The binder covers a patch of an XdhC family protein from a Thermoanaerobaculia bacterium: a face of β-strands carrying both hydrophobic and charged side chains, an alanine-rich helix beside it, a short loop and the C-terminal tail. The binder is a nanobody (VHH) of 122 residues. No binding measurements enter this account, and every structure and outcome is a computed prediction.

Target sequence: MTETVDSLLAASAAEGETVALATVVAGPGTGSRLLVWPAGHTFGDLGWPRLNQRVALYAEQMFDRGAGAPLIKRFAVPGAAEAEVRIDFLSGTAR

Starting binder: QVQLVESGGGLVQAGGSLRLSCAASGSISSILVMGWYRQAPGKQRELVAVINSGGNSNYADSVEGRSTISSDNAKNTVYLQLSSLKPEDTAVYYCNAIILFRGGPPGFGEYWGQGTQVTVSS

Residues are numbered sequentially along each chain, without an antibody numbering scheme. At the start, the binder's framework residues Tyr37 and Leu47 lie against the target's strands, as do Leu32 and Val33 of CDR1. CDR2 meets the target's loop from Gly68 to Pro70, while CDR3 reaches the helix and the tail. Each trial makes substitutions in the baseline, the best design so far, and is compared with it.

## Trial 1: P106G and F108W

After P106G and F108W, the binder is predicted to hold the target far more loosely than the baseline does. In CDR3, Pro106 rests on the target's helix at Ala13 and Ala14, and Phe108 sits among target Leu9, Ala13, Leu90, Ser91 and Gly92. The variant has no reliable bound structure. Glycine may loosen the loop, or tryptophan may crowd the site, but their effects cannot be separated. Neither is kept.

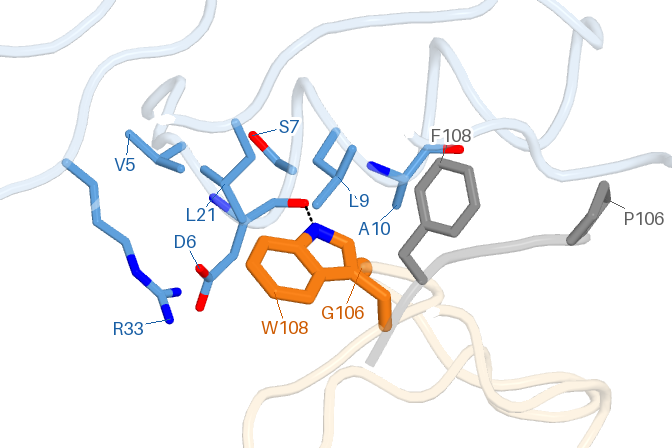
F108W and P106G near target Asp6, Leu9, Ala10 and Leu21, with old side chains gray, new ones orange and target residues blue. Each close-up shows one of several predicted models, with close polar atoms joined by dashes; some don't hold up in repeat predictions, and the text doesn't count them.

## Trial 2: Y59F and F108Y

In the variant with Y59F and F108Y, predicted recognition of the target is poorer than in the baseline. CDR2 position 59 only grazes target Ile72 with either ring. Tyr108 still packs against target Leu9, Ala13 and Leu90 and hydrogen-bonds to the backbone of Ser91 and Gly92, but binder Asp61 loses its salt bridge to target Arg74. New hydrogen bonds need not bring a net gain. Either substitution could be responsible, and both are dropped.

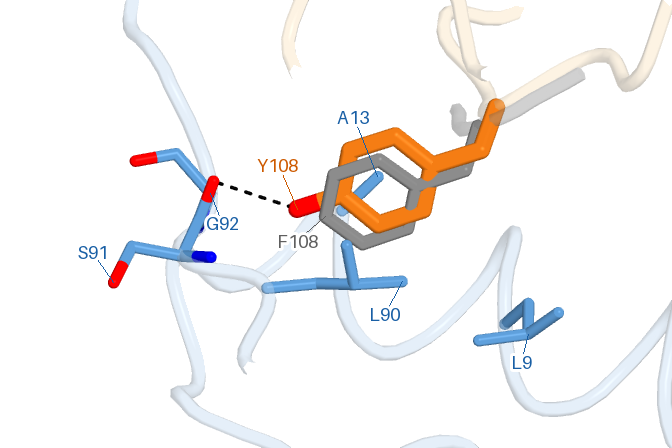
F108Y with target Leu9, Ala13, Leu90, Ser91 and Gly92.

## Trial 3: N56E

The N56E variant is predicted to bind more avidly than the baseline. This CDR2 residue lies against target Ala69 both before and after. Meanwhile, binder Ile98 leaves target Asp88, and binder Leu100 and Phe108 leave target Gly92, so the contacts do not explain the gain. A negative charge may suit a target face bearing several arginines, although no new salt bridge appears. N56E joins the baseline.

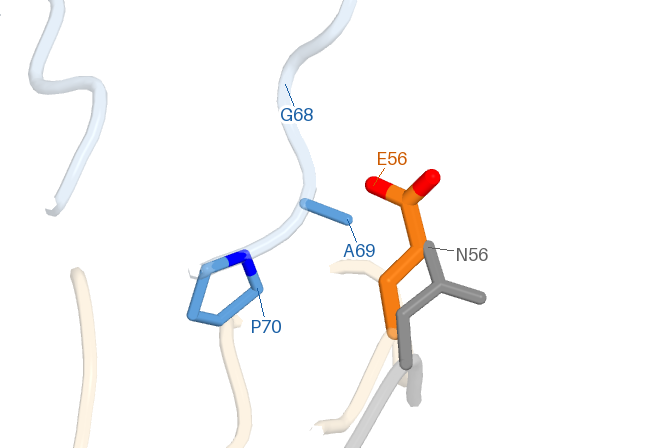
N56E beside target Gly68, Ala69 and Pro70.

## Trial 4: V50A

With V50A, predicted binding deteriorates relative to the baseline. Val50 in CDR2 packs against target Pro70 and Arg86, whereas alanine reaches only Pro70. Binder Ile98 regains target Asp88, but binder Glu110 loses its salt bridge to target Arg33. Removing valine's methyl groups probably leaves a gap beside Arg86, whose long side chain offers a packing surface as well as a charge. Val50 stays.

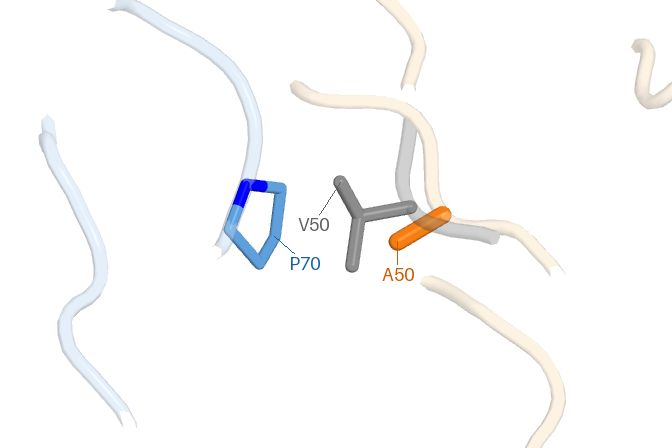
V50A beside target Pro70, with the old binder laid onto the new pose.

## Trial 5: V33K

Set against the baseline, the V33K variant is predicted to bind far more weakly. Val33 in CDR1 packs against target Asp88, which might look like an invitation to form a salt bridge. Yet no dependable pose emerges with lysine. A plausible reading is that its long, charged side chain has too little room here and comes too near target Arg86. Valine is retained.

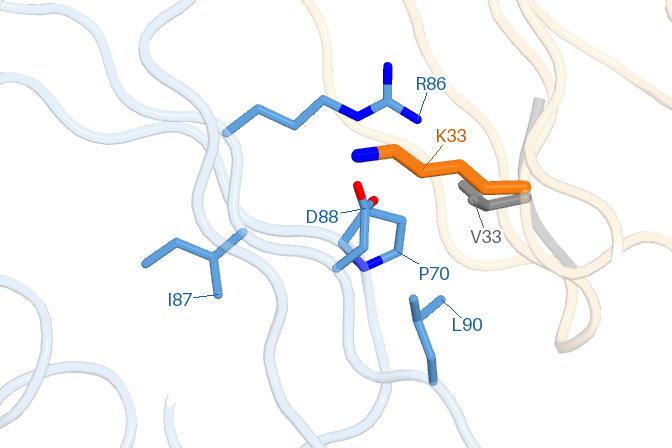
V33K near target Arg86, Asp88 and Leu90, with the variant laid onto the earlier design's pose.

## Trial 6: P106W

After P106W, the binder is expected to grip the target more tightly than the baseline does. Tryptophan covers the same target residues as proline, Ala13 and Ala14, while binder Ile98 slips off target Leu90. Alanines leave a helix with a low, nonpolar surface, and a broad indole ring probably buries more of it than proline can. P106W is carried forward.

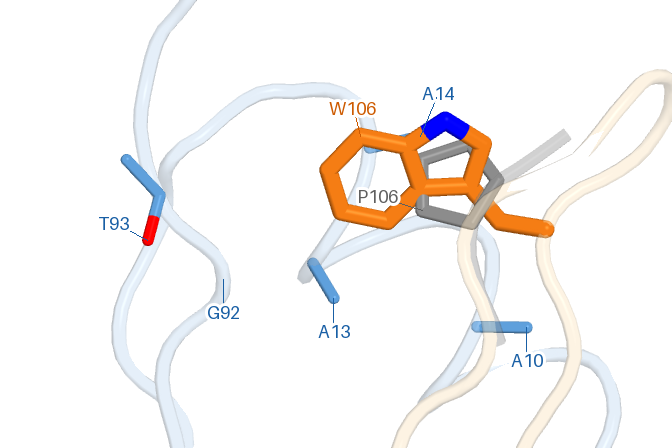
P106W with target Ala10, Ala13, Ala14, Gly92 and Thr93.

## Trial 7: L100E

In the L100E variant, predicted recognition is far poorer than in the baseline. Leu100 in CDR3 packs against target Ala13. Glutamate instead lies on target Gly92 and Thr93, hydrogen-bonding to the latter's backbone and side chain. Binder Ile98 also regains target Leu90, and binder Phe108 regains Ser91 and Gly92. These additions may fail to repay the lost hydrophobic contact and the cost of stripping water from a carboxylate. Leu100 remains.

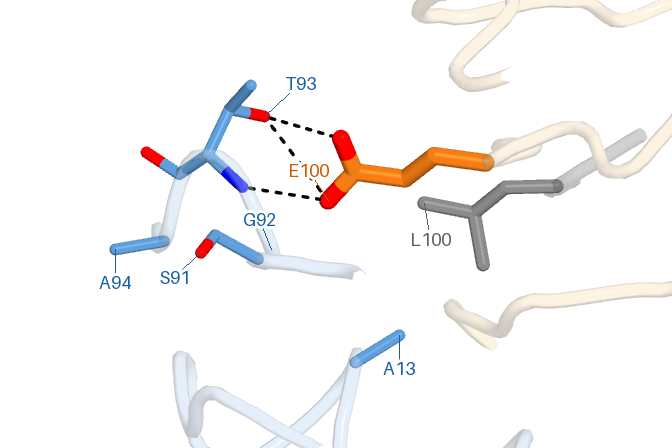
L100E with target Ala13 and the tail from Ser91 to Ala94.

## Trial 8: G54N and G107S

The variant with G54N and G107S is likely, by prediction, to bind more avidly than the baseline. CDR2 position 54 has no lasting target contact in either form, and CDR3 position 107 only brushes target Ala10. Elsewhere, binder Ser30 gains a hydrogen bond to the backbone of target Ala94, and binder Ile98 returns to target Leu90. Replacing flexible glycines may steady the loops, though neither substitution can be credited alone. Both enter the baseline.

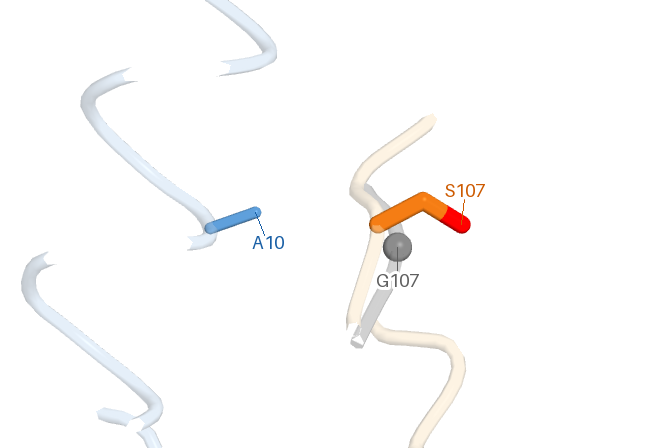
G107S beside target Ala10.

## Trial 9: S30R

Relative to the baseline, predicted binding declines with S30R. Ser30 in CDR1 hydrogen-bonds to the backbone of target Ala94, while arginine merely skims Ser91 to Thr93. Binder Asn58 gains packing on target Ile72, but binder Arg102 loses its hydrogen bonds to target Gly92 and Ala94, and binder Trp106 leaves Gly92. The bulky arginine seems to displace the tail from several partners at once. Ser30 is kept.

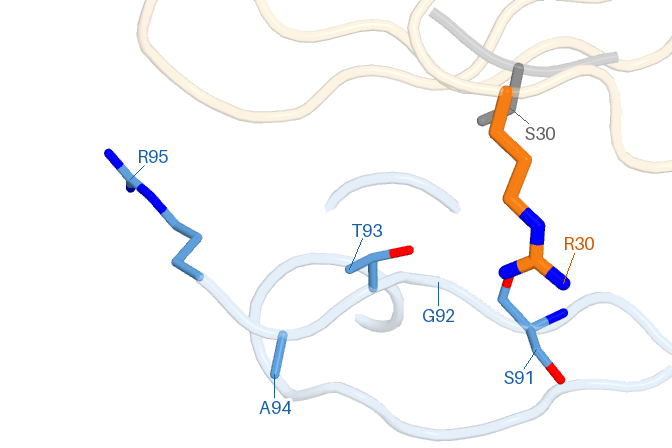
S30R alongside the target's tail from Ser91 to Arg95.

## Trial 10: E56N

Between the E56N variant and the baseline, the variant is the weaker predicted binder. Asparagine lies on target Ala69 just as glutamate does, and no other contact changes. This reversal agrees with trial 3, now with a different CDR3 in place. The preference may reflect glutamate's charge or length, but the contacts cannot say. Glu56 stays.

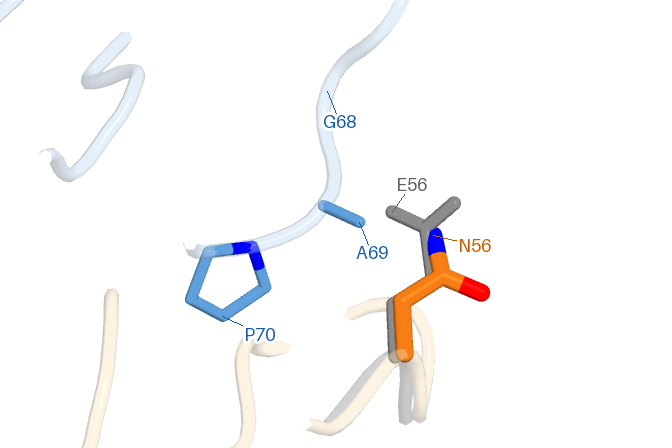
E56N next to target Gly68, Ala69 and Pro70.

## Trial 11: V50W

After V50W, the binder's predicted hold on the target is far looser than the baseline's. Valine fits against target Pro70 and Arg86, but with tryptophan the complex has no credible pose. Together with V50A, this suggests a space of limited size, which alanine underfills and tryptophan overfills. The baseline keeps valine.

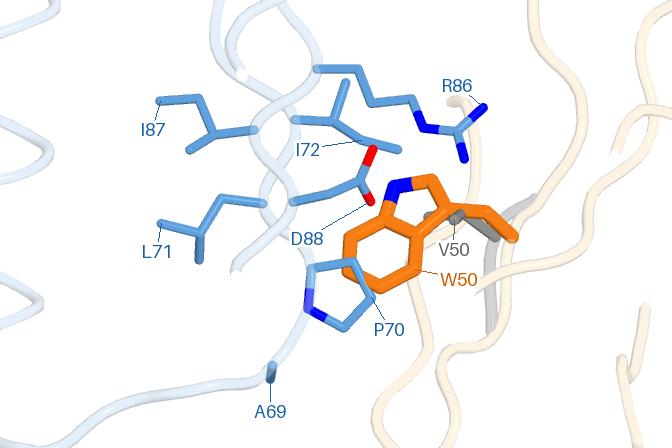
V50W near target Pro70, Ile72 and Arg86, with the variant laid onto the earlier design's pose.

## Trial 12: R102D

In the R102D variant, recognition is computed to be poorer than in the baseline. Arg102 in CDR3 hydrogen-bonds to the backbone of target Gly92 and Ala94, whereas aspartate makes no sustained contact. Binder Ser30 also releases target Ala94, and binder Trp106 loses target Ala13 and Gly92. Arginine can donate hydrogen bonds to backbone carbonyls at long reach, which a short carboxylate cannot, so the tail probably loses an anchor. Arg102 is retained.

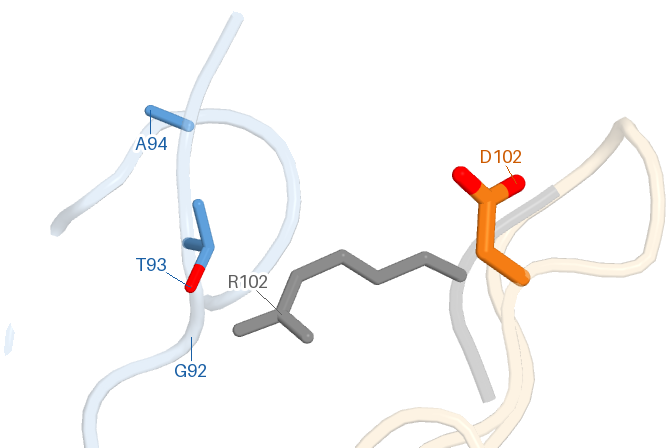
R102D with target Gly92, Thr93 and Ala94.

## Trial 13: S53M and Y59K

The variant with S53M and Y59K is predicted to bind about as well as the baseline. In CDR2, Ser53 grazes target Ala94 and Arg95, while methionine finds no steady partner. Lys59, like tyrosine, only brushes target Ile72. Binder Asn58 gains packing on Ile72, but binder Ser30 and Arg102 lose their hydrogen bonds to target Ala94. These peripheral positions may be tolerant, or the effects may cancel. The baseline is unchanged.

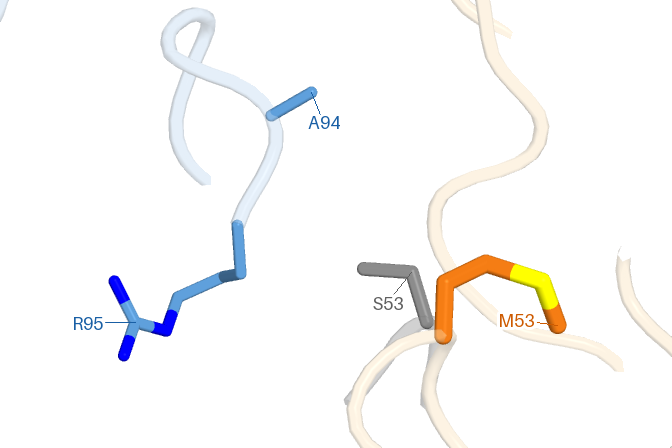
S53M near target Ala94 and Arg95.

## Trial 14: E56V

With E56V, predicted binding falls far below that of the baseline. Valine keeps the contact with target Ala69 and adds one with Pro70, so lost packing is not the explanation. With glutamate ahead of both asparagine and valine, this position appears to prefer a polar, ideally acidic, residue. Valine's branching close to the backbone might also strain CDR2. Glu56 remains.

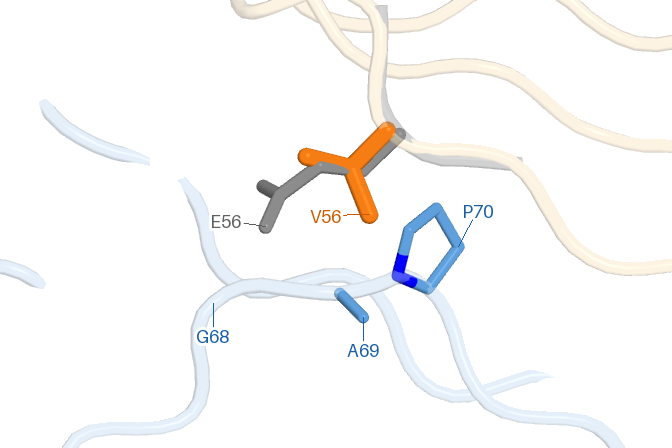
E56V against target Gly68, Ala69 and Pro70.

## Trial 15: W106I

Compared with the baseline, the W106I variant is expected to bind more weakly. Trp106 spans target Ala13, Ala14 and Gly92, but isoleucine touches only Ala13, and binder Phe108 also loses target Ala10. Hydrophobicity alone seems insufficient here, since a compact side chain lacks the ring's reach from helix to tail. Tryptophan stays.

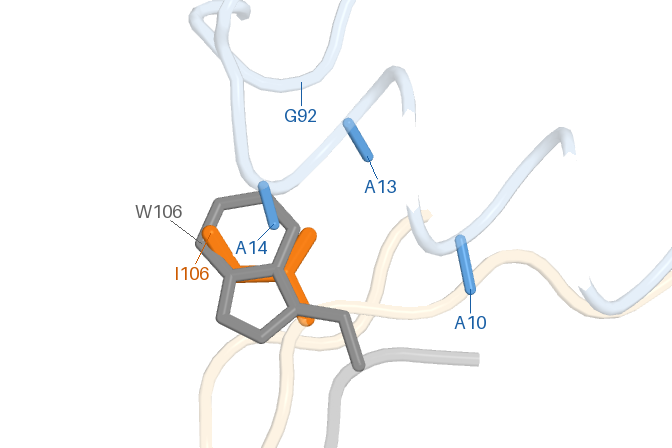
W106I with target Ala10, Ala13, Ala14 and Gly92.

## Trial 16: I98L

After I98L, the binder is predicted to hold the target more tightly than the baseline does. Ile98 in CDR3 packs against target Leu90, and leucine reaches Asp88 as well. Binder Asn58, Leu100 and Trp106 gain target Ile72, Ala13 and Ala10, respectively, while binder Phe108 gives up Ala13. Leucine has the same volume but branches farther from the backbone, which probably fits this strand better. I98L joins the baseline.

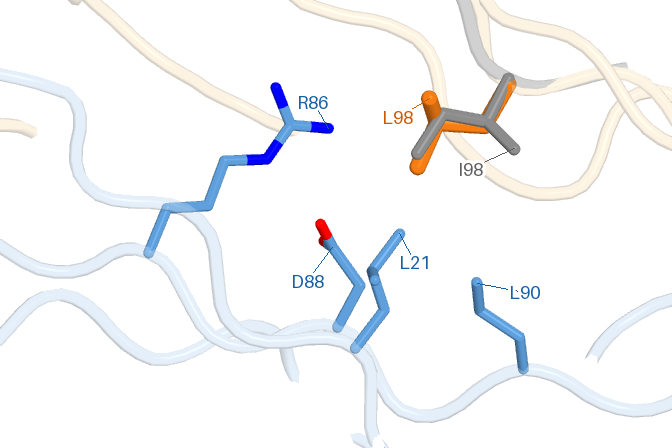
I98L with target Leu21, Arg86, Asp88 and Leu90.

## Trial 17: W106P

In the W106P variant, predicted recognition is poorer than in the baseline. Proline keeps target Ala10 and Ala14 but loses tryptophan's contacts with Ala13 and Gly92. Binder Val33, Leu100 and Arg102 pick up new contacts, yet binder Leu98 leaves target Asp88 and Leu90, and binder Phe108 leaves target Leu21. The large ring may therefore help seat the rest of CDR3. Trp106 is kept.

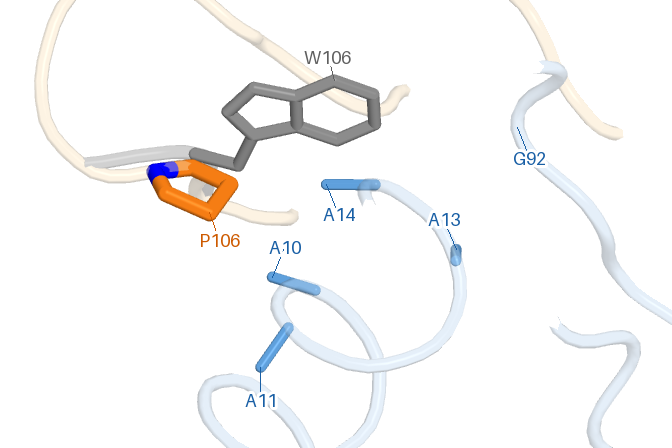
W106P with target Ala10, Ala13, Ala14 and Gly92.

## What the target wants from a binder

The best design carries G54N, N56E, I98L, P106W and G107S. It is predicted to bind far better than the starting nanobody, and its interface is modelled with confidence.

Final binder: QVQLVESGGGLVQAGGSLRLSCAASGSISSILVMGWYRQAPGKQRELVAVINSNGESNYADSVEGRSTISSDNAKNTVYLQLSSLKPEDTAVYYCNALILFRGGPWSFGEYWGQGTQVTVSS

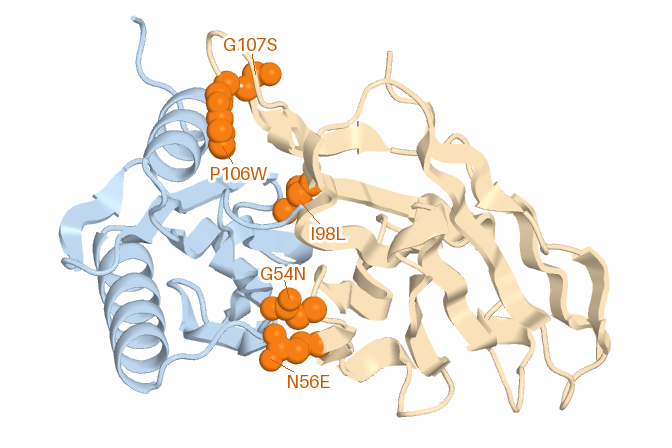
The final complex, with the target pale blue, the binder pale orange and side chains that differ from the start as orange spheres.

Against the target's helix and neighbouring Leu90, the predictions favor hydrophobic CDR3 residues: a broad tryptophan at 106, leucine at 98 and 100, and phenylalanine at 108, though 108 is never varied alone. Against target Pro70, Arg86 and Asp88, they favor compact valines at binder positions 50 and 33. Binder Tyr37 and Asn96 hydrogen-bond to target Arg86, binder Asp61 pairs with target Arg74, and binder Leu32 and Leu47 pack on the strands, although none of these is tested by substitution.

At the edges, the predictions favor polar binder residues. Ser30 and Arg102 hold the backbone of the target's tail, the untested Asn52 and Asn58 hold that of its short loop, and Glu56 is preferred beside target Ala69. Asn54 and Ser107 are supported only as a pair.

The changes to avoid in the binder, on these predictions, are a much larger or smaller residue at 50, lysine at 33, valine at 56, acids at 100 or 102, arginine at 30 and a smaller side chain at 106. Extra contacts alone are a poor guide, and the predictions tend to favor side chains whose size and polarity match their surroundings.